Mutations in a nanobody designed against a MarR family regulator

The target was a DNA-binding transcriptional regulator of the MarR family from Acetobacteraceae, possibly a single domain of it.

Target sequence: MVVHNGRNTRHDSPQSVALSLHAHAEAVAALHLTGLRRQFEAIRDIFGQDPPHRSREGLWVALEVLLAHLRGEQIAQRDLVVRANGLLSAPTLSRVVVALERQGLVTSKLAPGHARLKVLHPTKRALDILTARAEEAFGDFAKIMVSLEERLANKTEQPIEDGHPP

Starting nanobody, numbered sequentially like the target: QVQLVESGGGLVQAGGSLRLSCAASGFTDDLYHMYWYRQAPGKEREWVAAINIYTDSTRYADSVKGRFTISRDNAKNTVYLQMNSLKPEDTAVYYCNVWIYVDDYTSDNYWGQGTQVTVSA

Computed backbone of the complex, before any changes:
Amino acid sequence: MVVHNGRNTRHDSPQSVALSLHAHAEAVAALHLTGLRRQFEAIRDIFGQDPPHRSREGLWVALEVLLAHLRGEQIAQRDLVVRANGLLSAPTLSRVVVALERQGLVTSKLAPGHARLKVLHPTKRALDILTARAEEAFGDFAKIMVSLEERLANKTEQPIEDGHPP
Amino acid sequence: QVQLVESGGGLVQAGGSLRLSCAASGFTDDLYHMYWYRQAPGKEREWVAAINIYTDSTRYADSVKGRFTISRDNAKNTVYLQMNSLKPEDTAVYYCNVWIYVDDYTSDNYWGQGTQVTVSA
Repeated sequence: MVVHNGRNTRHDSPQSVALSLHAHAEAVAALHLTGLRRQFEAIRDIFGQDPPHRSREGLWVALEVLLAHLRGEQIAQRDLVVRANGLLSAPTLSRVVVALERQGLVTSKLAPGHARLKVLHPTKRALDILTARAEEAFGDFAKIMVSLEERLANKTEQPIEDGHPP
Repeated sequence: QVQLVESGGGLVQAGGSLRLSCAASGFTDDLYHMYWYRQAPGKEREWVAAINIYTDSTRYADSVKGRFTISRDNAKNTVYLQMNSLKPEDTAVYYCNVWIYVDDYTSDNYWGQGTQVTVSA
């Protein structure tokens, strides 16, 4: 069947379409739940039992700085303002960065070859905290993706050609 | 005491190739980034290429993508910059820059003295 914007769904049974939609929805929900649990764990690992008011913003900054670090990228506070895309004000980001510096999670240094541009790095402490669960976390996400692939593979055995739902 | 020695610079015709080396010594286990920068006369020092020592992730400035390749040799604590299809605008002093954790809270960085690359028309 040639696919158009108005794709003919008669080729798939209503039950097969619903099963595919629900399989994707289950996987997406599981990914969200896993992600939320990992965020709570990371906040607790970084900030302890009673995290501060801006702990989610703190985690976001820490992860942006971590990703830049792992990629060999130089990141300045002004880059965080751009990446926040209006969700966090520059004064809020400045206070969050200062708090992370005071907590020993982020450090700033003059960019190589610049007189005034400061770049942000994770401290070794923050690097160790944020990466400690990385393999376990990846495994949790990978299980969800494998499960979805298995369910969709079983669905592709659904006999569009046979016409029988089990 | 971290020491960096760049080598491999020289004079080359446009379209030619050079391989720069940066040998690091005196560093601790906590070396995590190595960079190449360059500075042409009358210009600001600019970033050229980066490698994360733990992940081997590499990045390049747009002006050198597809022509330059950064690589490393862990056994010799050496970073290389293979420069192909050289252009006169690549003429500059090339600097190695490394980043190291000094302790759990402190990073620092070190520069080599640079090596001159001159690309003739």

All structures and effects on binding described here were computed, and none was measured.

1. N109Y, in CDR3, was predicted to strengthen binding. Asn109 had made no persistent contact, whereas the tyrosine lay against the target's Lys109, Pro112, Val119 and His121 and hydrogen-bonded to His121. A ring with a polar tip probably suited this partly nonpolar strand surface. Nearby, the hydrogen bond to target Gln74 passed from the binder's Tyr35 to its Tyr37. This mutant became the template.

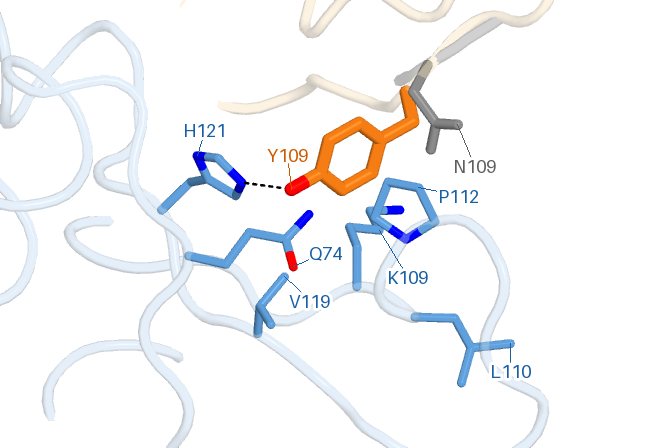
N109Y with target Lys109, Pro112, Val119 and His121, the old side chain in gray, the new in orange and the target's residues in blue. Dashes in these pictures mark polar contacts in a single prediction; the description keeps to bonds found in a majority of the models.

2. T28I and Y32T in CDR1, with D104W in CDR3, were expected to enhance affinity. Position 28 stayed out of contact, and Thr32 only grazed target His69, which Tyr32 had not steadily touched in the template. Trp104 kept the backbone hydrogen bonds to the target's helical Lys124 and Arg125, rested against both, and replaced a like-charge approach to target Asp128 with a hydrogen bond. The gain could not be assigned to one mutation, and all three were carried forward.

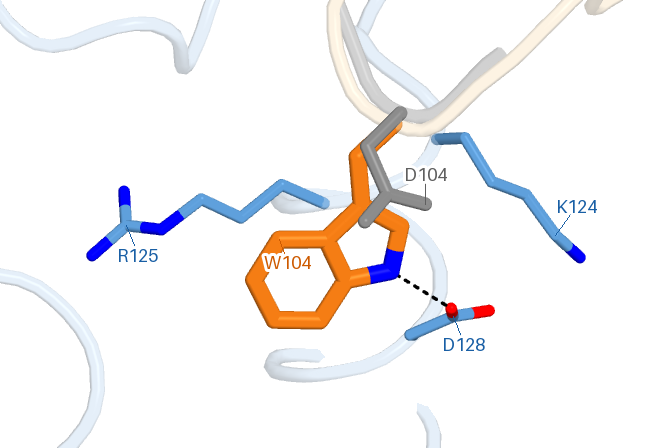
D104W beside target Lys124, Arg125 and Asp128.

3. Y35R in CDR1 and S107A in CDR3 were together predicted to weaken binding greatly. Tyr35 had covered target Gly72, while Ser107 had only brushed target Thr107 and Lys109. The mutant could not be placed reliably, so its contacts were unknown. A flexible, charged arginine may have been a poor substitute for a flat ring over glycine, but neither mutation was tested alone.

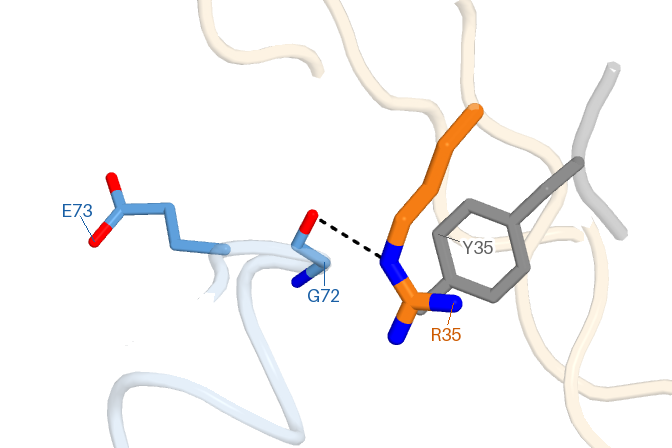
Y35R near target Gly72 and Glu73.

4. On its own, Y105A in CDR3 was expected to hurt considerably. The tyrosine had lain against target Gly104 and Arg125, whereas alanine scarcely reached target Thr123. The neighbouring Trp104 also lost its hydrogen bond to target Asp128, and a new one from binder Thr32 to target His69 did not compensate. The ring apparently supplied coverage, and perhaps support for the loop, that a methyl group could not.

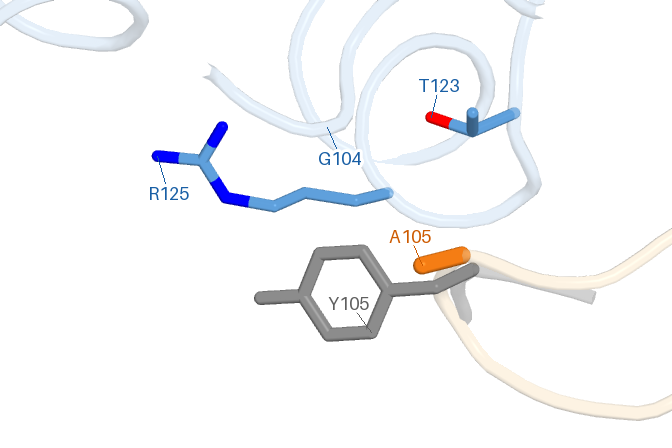
Y105A with target Gly104, Thr123 and Arg125.

5. Combining R59L in CDR2 with W104H and Y109I in CDR3 was expected to reduce affinity sharply. Arg59 had hydrogen-bonded to the backbone of target Arg71 and Gly72, Trp104 to target Asp128, and Tyr109 to target His121. Leucine and isoleucine cannot form such side-chain bonds, and histidine is smaller than tryptophan. With no dependable model of the complex, these possible causes could not be separated.

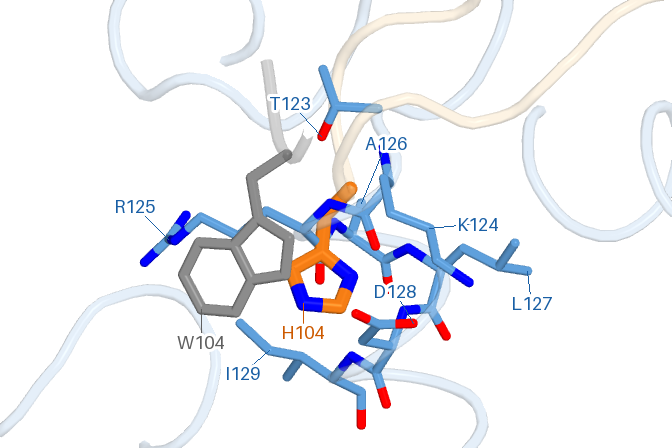
W104H, laid onto the template's pose, beside target residues Thr123 to Ile129.

6. For R59N with W104T, much weaker binding was predicted. Asn59 made only glancing contact with target Arg71 and Glu73 and lacked arginine's hydrogen bonds to the target backbone. Thr104 preserved the backbone pairing with target Lys124 and Arg125, but gave up side-chain contact with Lys124 and the bond to Asp128. Both replacements were shorter, and lost reach at either site could have contributed.

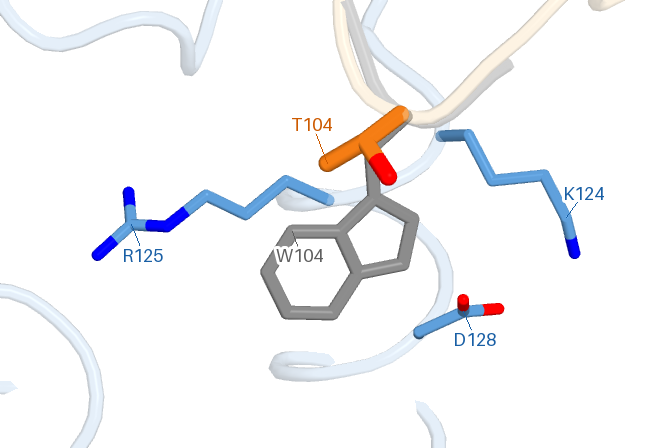
W104T next to target Lys124, Arg125 and Asp128.

7. D30N, in CDR1, was predicted to leave binding essentially unchanged. Asparagine still touched target Lys124 but could not keep the aspartate's salt bridge to it. That charge pair therefore seemed to contribute little, as is common for salt bridges exposed to water. The template retained Asp30.

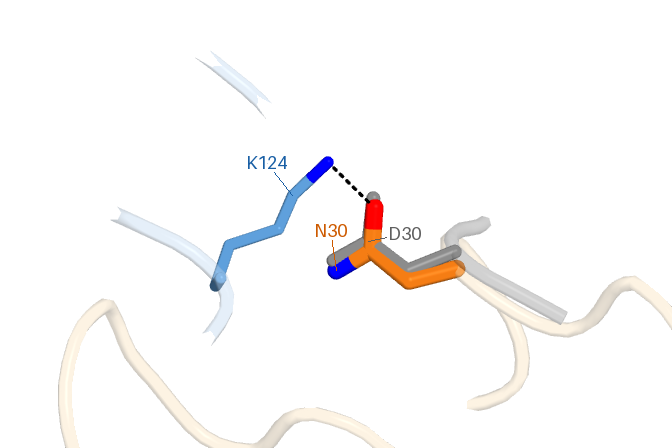
D30N alongside target Lys124.

8. T32H with Y109K was expected to hurt severely. Thr32 had been marginal to target His69, whereas Tyr109 had covered target Lys109, Pro112 and His121. Lysine removed the ring and would have brought a positive charge near the target's own Lys109. This remained an inference, because the binding geometry was uncertain and His32 may also have interfered.

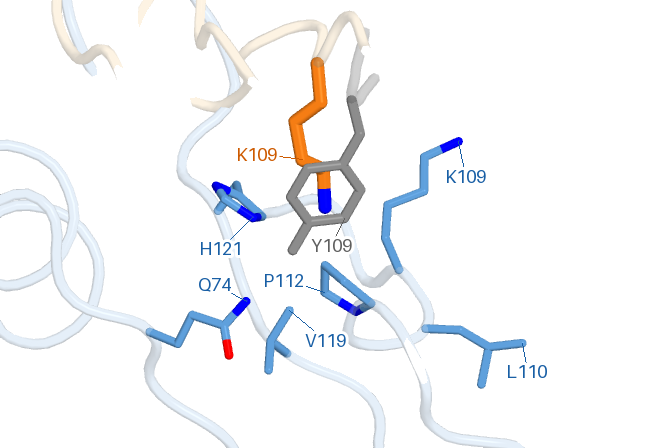
Y109K, superimposed on the template's pose, with target Lys109, Pro112, Val119 and His121.

9. A large loss of affinity was predicted for the CDR3 pair D103L and S107R. Asp103 had only skimmed target Lys124, and Ser107 target Thr107 and Lys109, so lost contacts explained little. No trustworthy complex emerged. Removing an acid and adding a bulky base near these target lysines may have been unfavorable, or the loop may have changed shape.

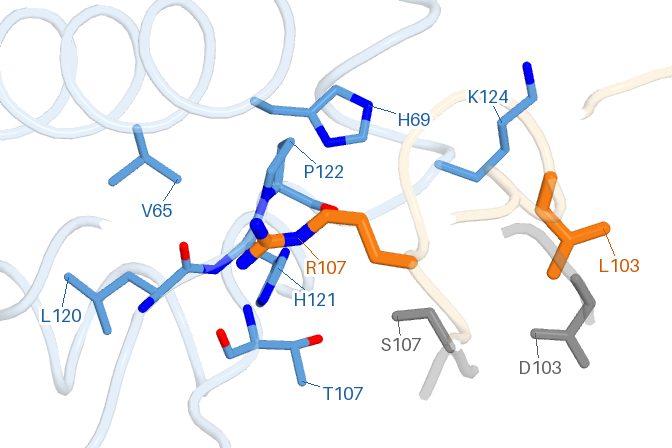
S107R and D103L, placed on the template's pose, near target His69, Thr107, His121 and Lys124.

10. D103L paired with Y109V was expected to weaken binding markedly. Valine lacked the tyrosine's breadth over target Lys109 and Pro112 and its hydroxyl for target His121, while leucine again removed the charge near target Lys124. The mutant found no convincing placement, and either mutation could have been responsible.

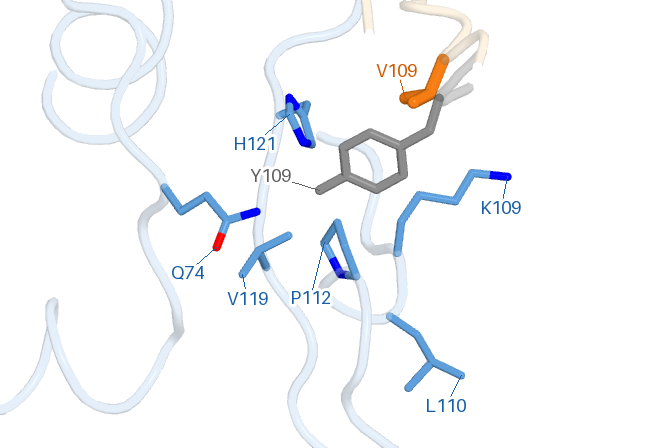
Y109V, overlaid on the template's pose, facing target Lys109, Pro112, Val119 and His121.

11. R59N and Y109L together were predicted to reduce affinity greatly. They removed the side chains that had hydrogen-bonded to the target's Arg71 and Gly72 backbone and to its His121, and the resulting complex was too uncertain to interpret. Leucine, like isoleucine and valine, may have been unable to replace a polar aromatic ring, although each had been accompanied by other mutations.

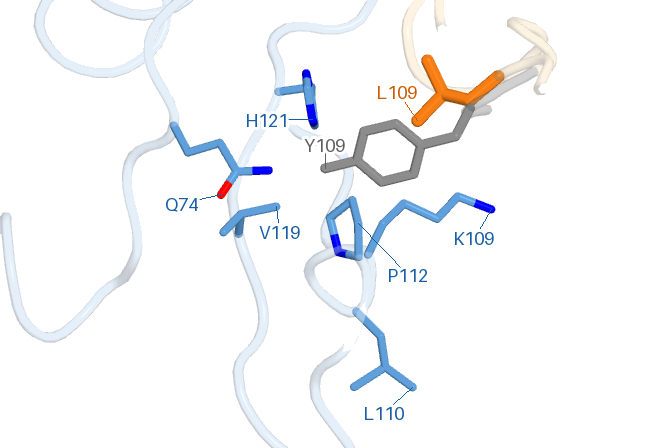
Y109L, set onto the template's pose, with target Lys109, Pro112, Val119 and His121.

12. H33N in CDR1, with the reversion W104D, was predicted to strengthen binding. His33 had lain along target Leu70, Arg71 and Gly72 and bonded to the backbone there. The smaller Asn33 instead hydrogen-bonded to both the backbone and side chain of target His69. Around it, binder Asn52 bonded to the His69 backbone, Ala50 met target Gly72, Tyr35 shifted to target Gln74, and Arg59 lost its backbone bonds. Asp104 kept the backbone pairing with target Lys124 and Arg125 but again approached the like charge of Asp128. A better fit around His69 was thus the likelier source of the gain, though it was not isolated, and tryptophan at 104 was evidently dispensable here. Both mutations entered the template.

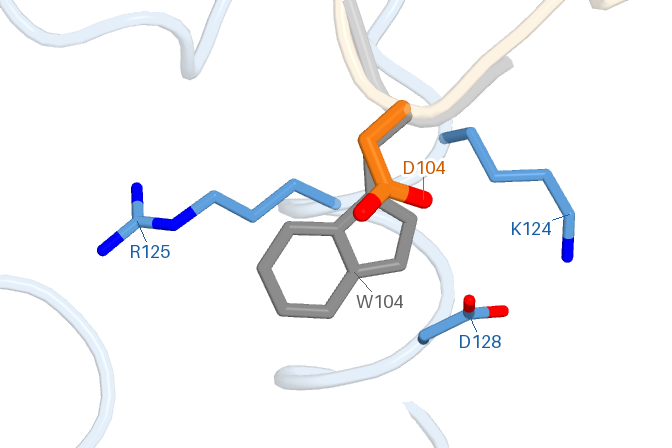
W104D beside target Lys124, Arg125 and Asp128.

13. I100A, in CDR3, was expected neither to help nor to hurt appreciably. Neither side chain made lasting contact with the target, although the flanking Trp99 and Tyr101 did. Bulk at this position appeared unnecessary, and the template was unchanged.

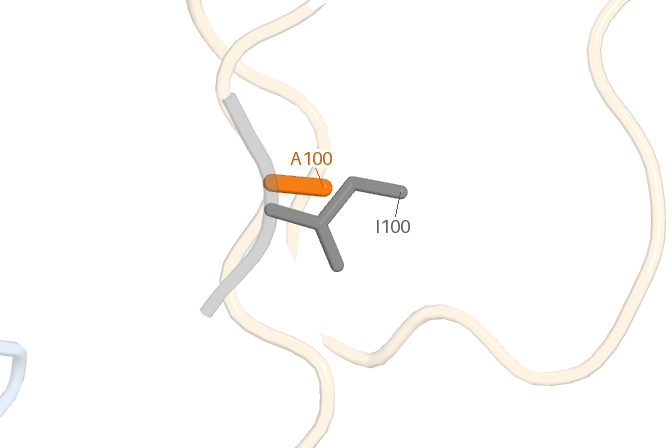
I100A, with no target residue close enough to be drawn.

14. The conservative mutation D103E was predicted to weaken binding. Asp103 had been in only faint contact with target Lys124, and glutamate made no steady contact at all. More tellingly, the adjacent Asp104 lost its backbone hydrogen bonds to target Lys124 and Arg125. Since charge was preserved, the shorter aspartate probably helped hold the loop in the shape needed for that pairing.

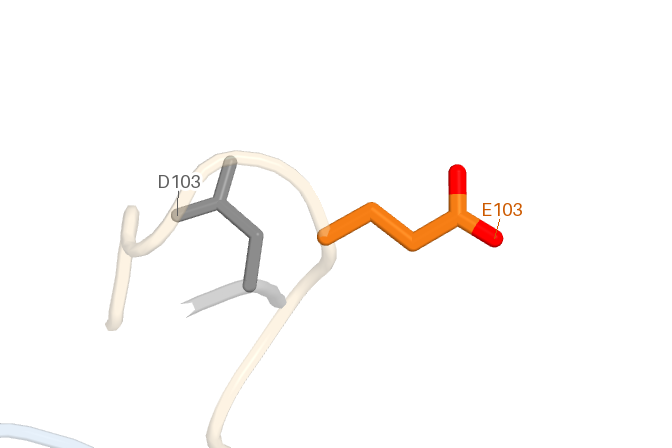
D103E, with no target residue within drawing range.

15. With N52Y, in CDR2, predicted affinity stayed about the same. Asn52 had bonded to the backbone of target His69 and touched Leu70. Tyrosine lay against both but gave up the hydrogen bond, while binder Thr55 lost its hold on Leu70 and binder Tyr35 left target Gln74. Added ring contact seemingly only offset these losses, and Asn52 was kept.

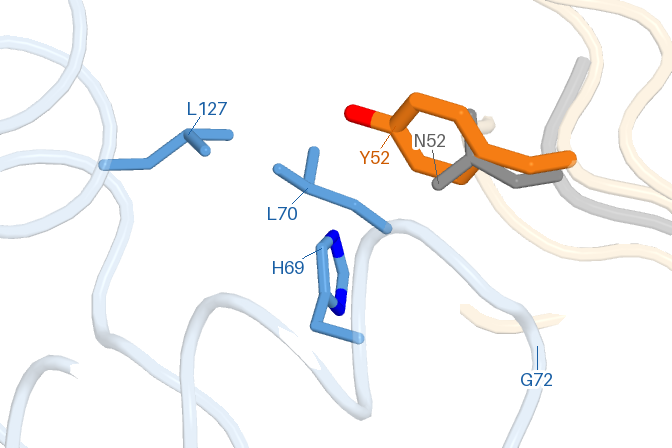
N52Y among target His69, Leu70, Gly72 and Leu127.

16. T32V together with R59L was expected to reduce affinity. Val32 sat more fully against target His69 than threonine had, but binder Trp99 lost contact with that histidine. Leu59 still touched target Glu73 but no longer Gly72, and offered no positive charge near the glutamate. Either change could have accounted for the decline, and neither was retained.

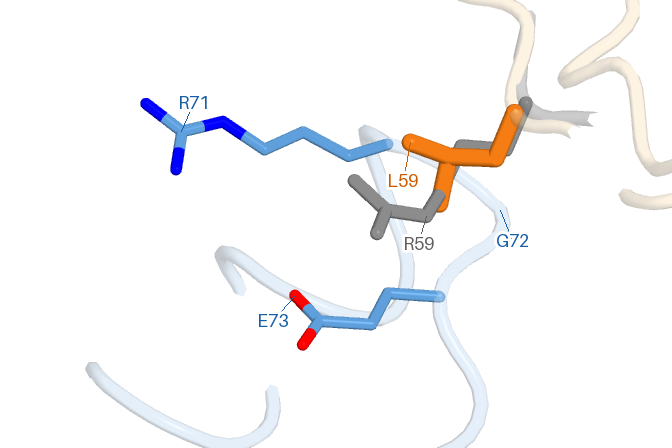
R59L near target Arg71, Gly72 and Glu73.

17. A50V, in CDR2, was predicted to have little effect on binding. Valine met target Gly72 as alanine had, while binder Asn33 lost its bond to the side chain of target His69 and binder Tyr101 its close packing with target Pro122. The extra bulk appeared tolerated but unrewarded, so Ala50 remained.

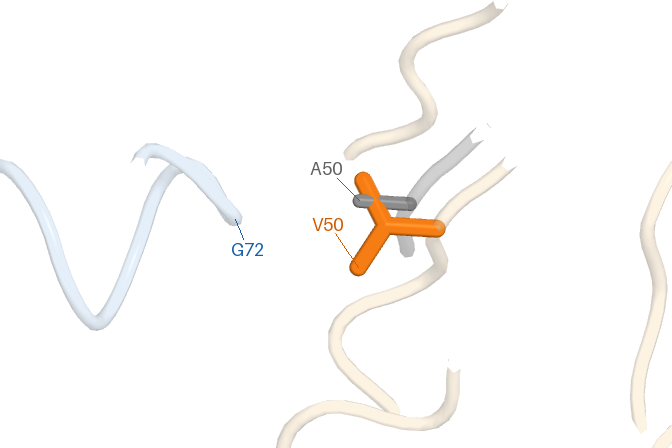
A50V against target Gly72.

The best design was mutant 12, which differed from the start by T28I, Y32T, H33N and N109Y. It had a confidently modelled interface and was predicted to bind far more strongly than the starting nanobody.

Final sequence: QVQLVESGGGLVQAGGSLRLSCAASGFIDDLTNMYWYRQAPGKEREWVAAINIYTDSTRYADSVKGRFTISRDNAKNTVYLQMNSLKPEDTAVYYCNVWIYVDDYTSDYYWGQGTQVTVSA

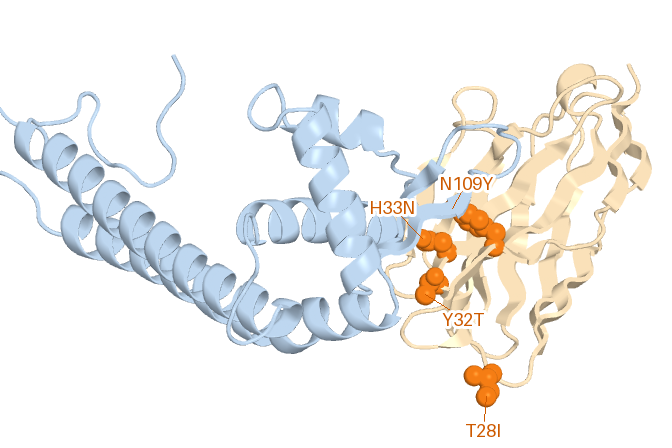
The final complex, with the target in pale blue, the binder in pale orange and side chains differing from the start as orange spheres.

Overall, the predictions favored aromatic CDR3 side chains across the target's strands and adjoining helix. The clearest cases were binder Tyr109, over target Lys109, Pro112, Val119 and His121, and binder Tyr105, against target Gly104 and Arg125. Trp99 and Tyr101 extended this surface, and Asp108 formed a salt bridge with target Lys109, though these were never mutated. Binder position 104 paired with target Lys124 and Arg125 through its backbone, with either aspartate or tryptophan in successful mutants, and appeared to rely on the short Asp103 beside it.

Along target His69 to Gln74, the favored arrangement had small hydrogen-bonding residues at binder positions 33, 52 and 55, with Tyr35 and Arg59 alongside. Positions 30, 50, 52 and 100 tolerated the replacements tried without gain. The predictions argued against shrinking Tyr105 or lengthening Asp103 and, less certainly because the mutations came in combination, against aliphatic or basic residues at 109 and against replacing Tyr35, Arg59 or Ser107.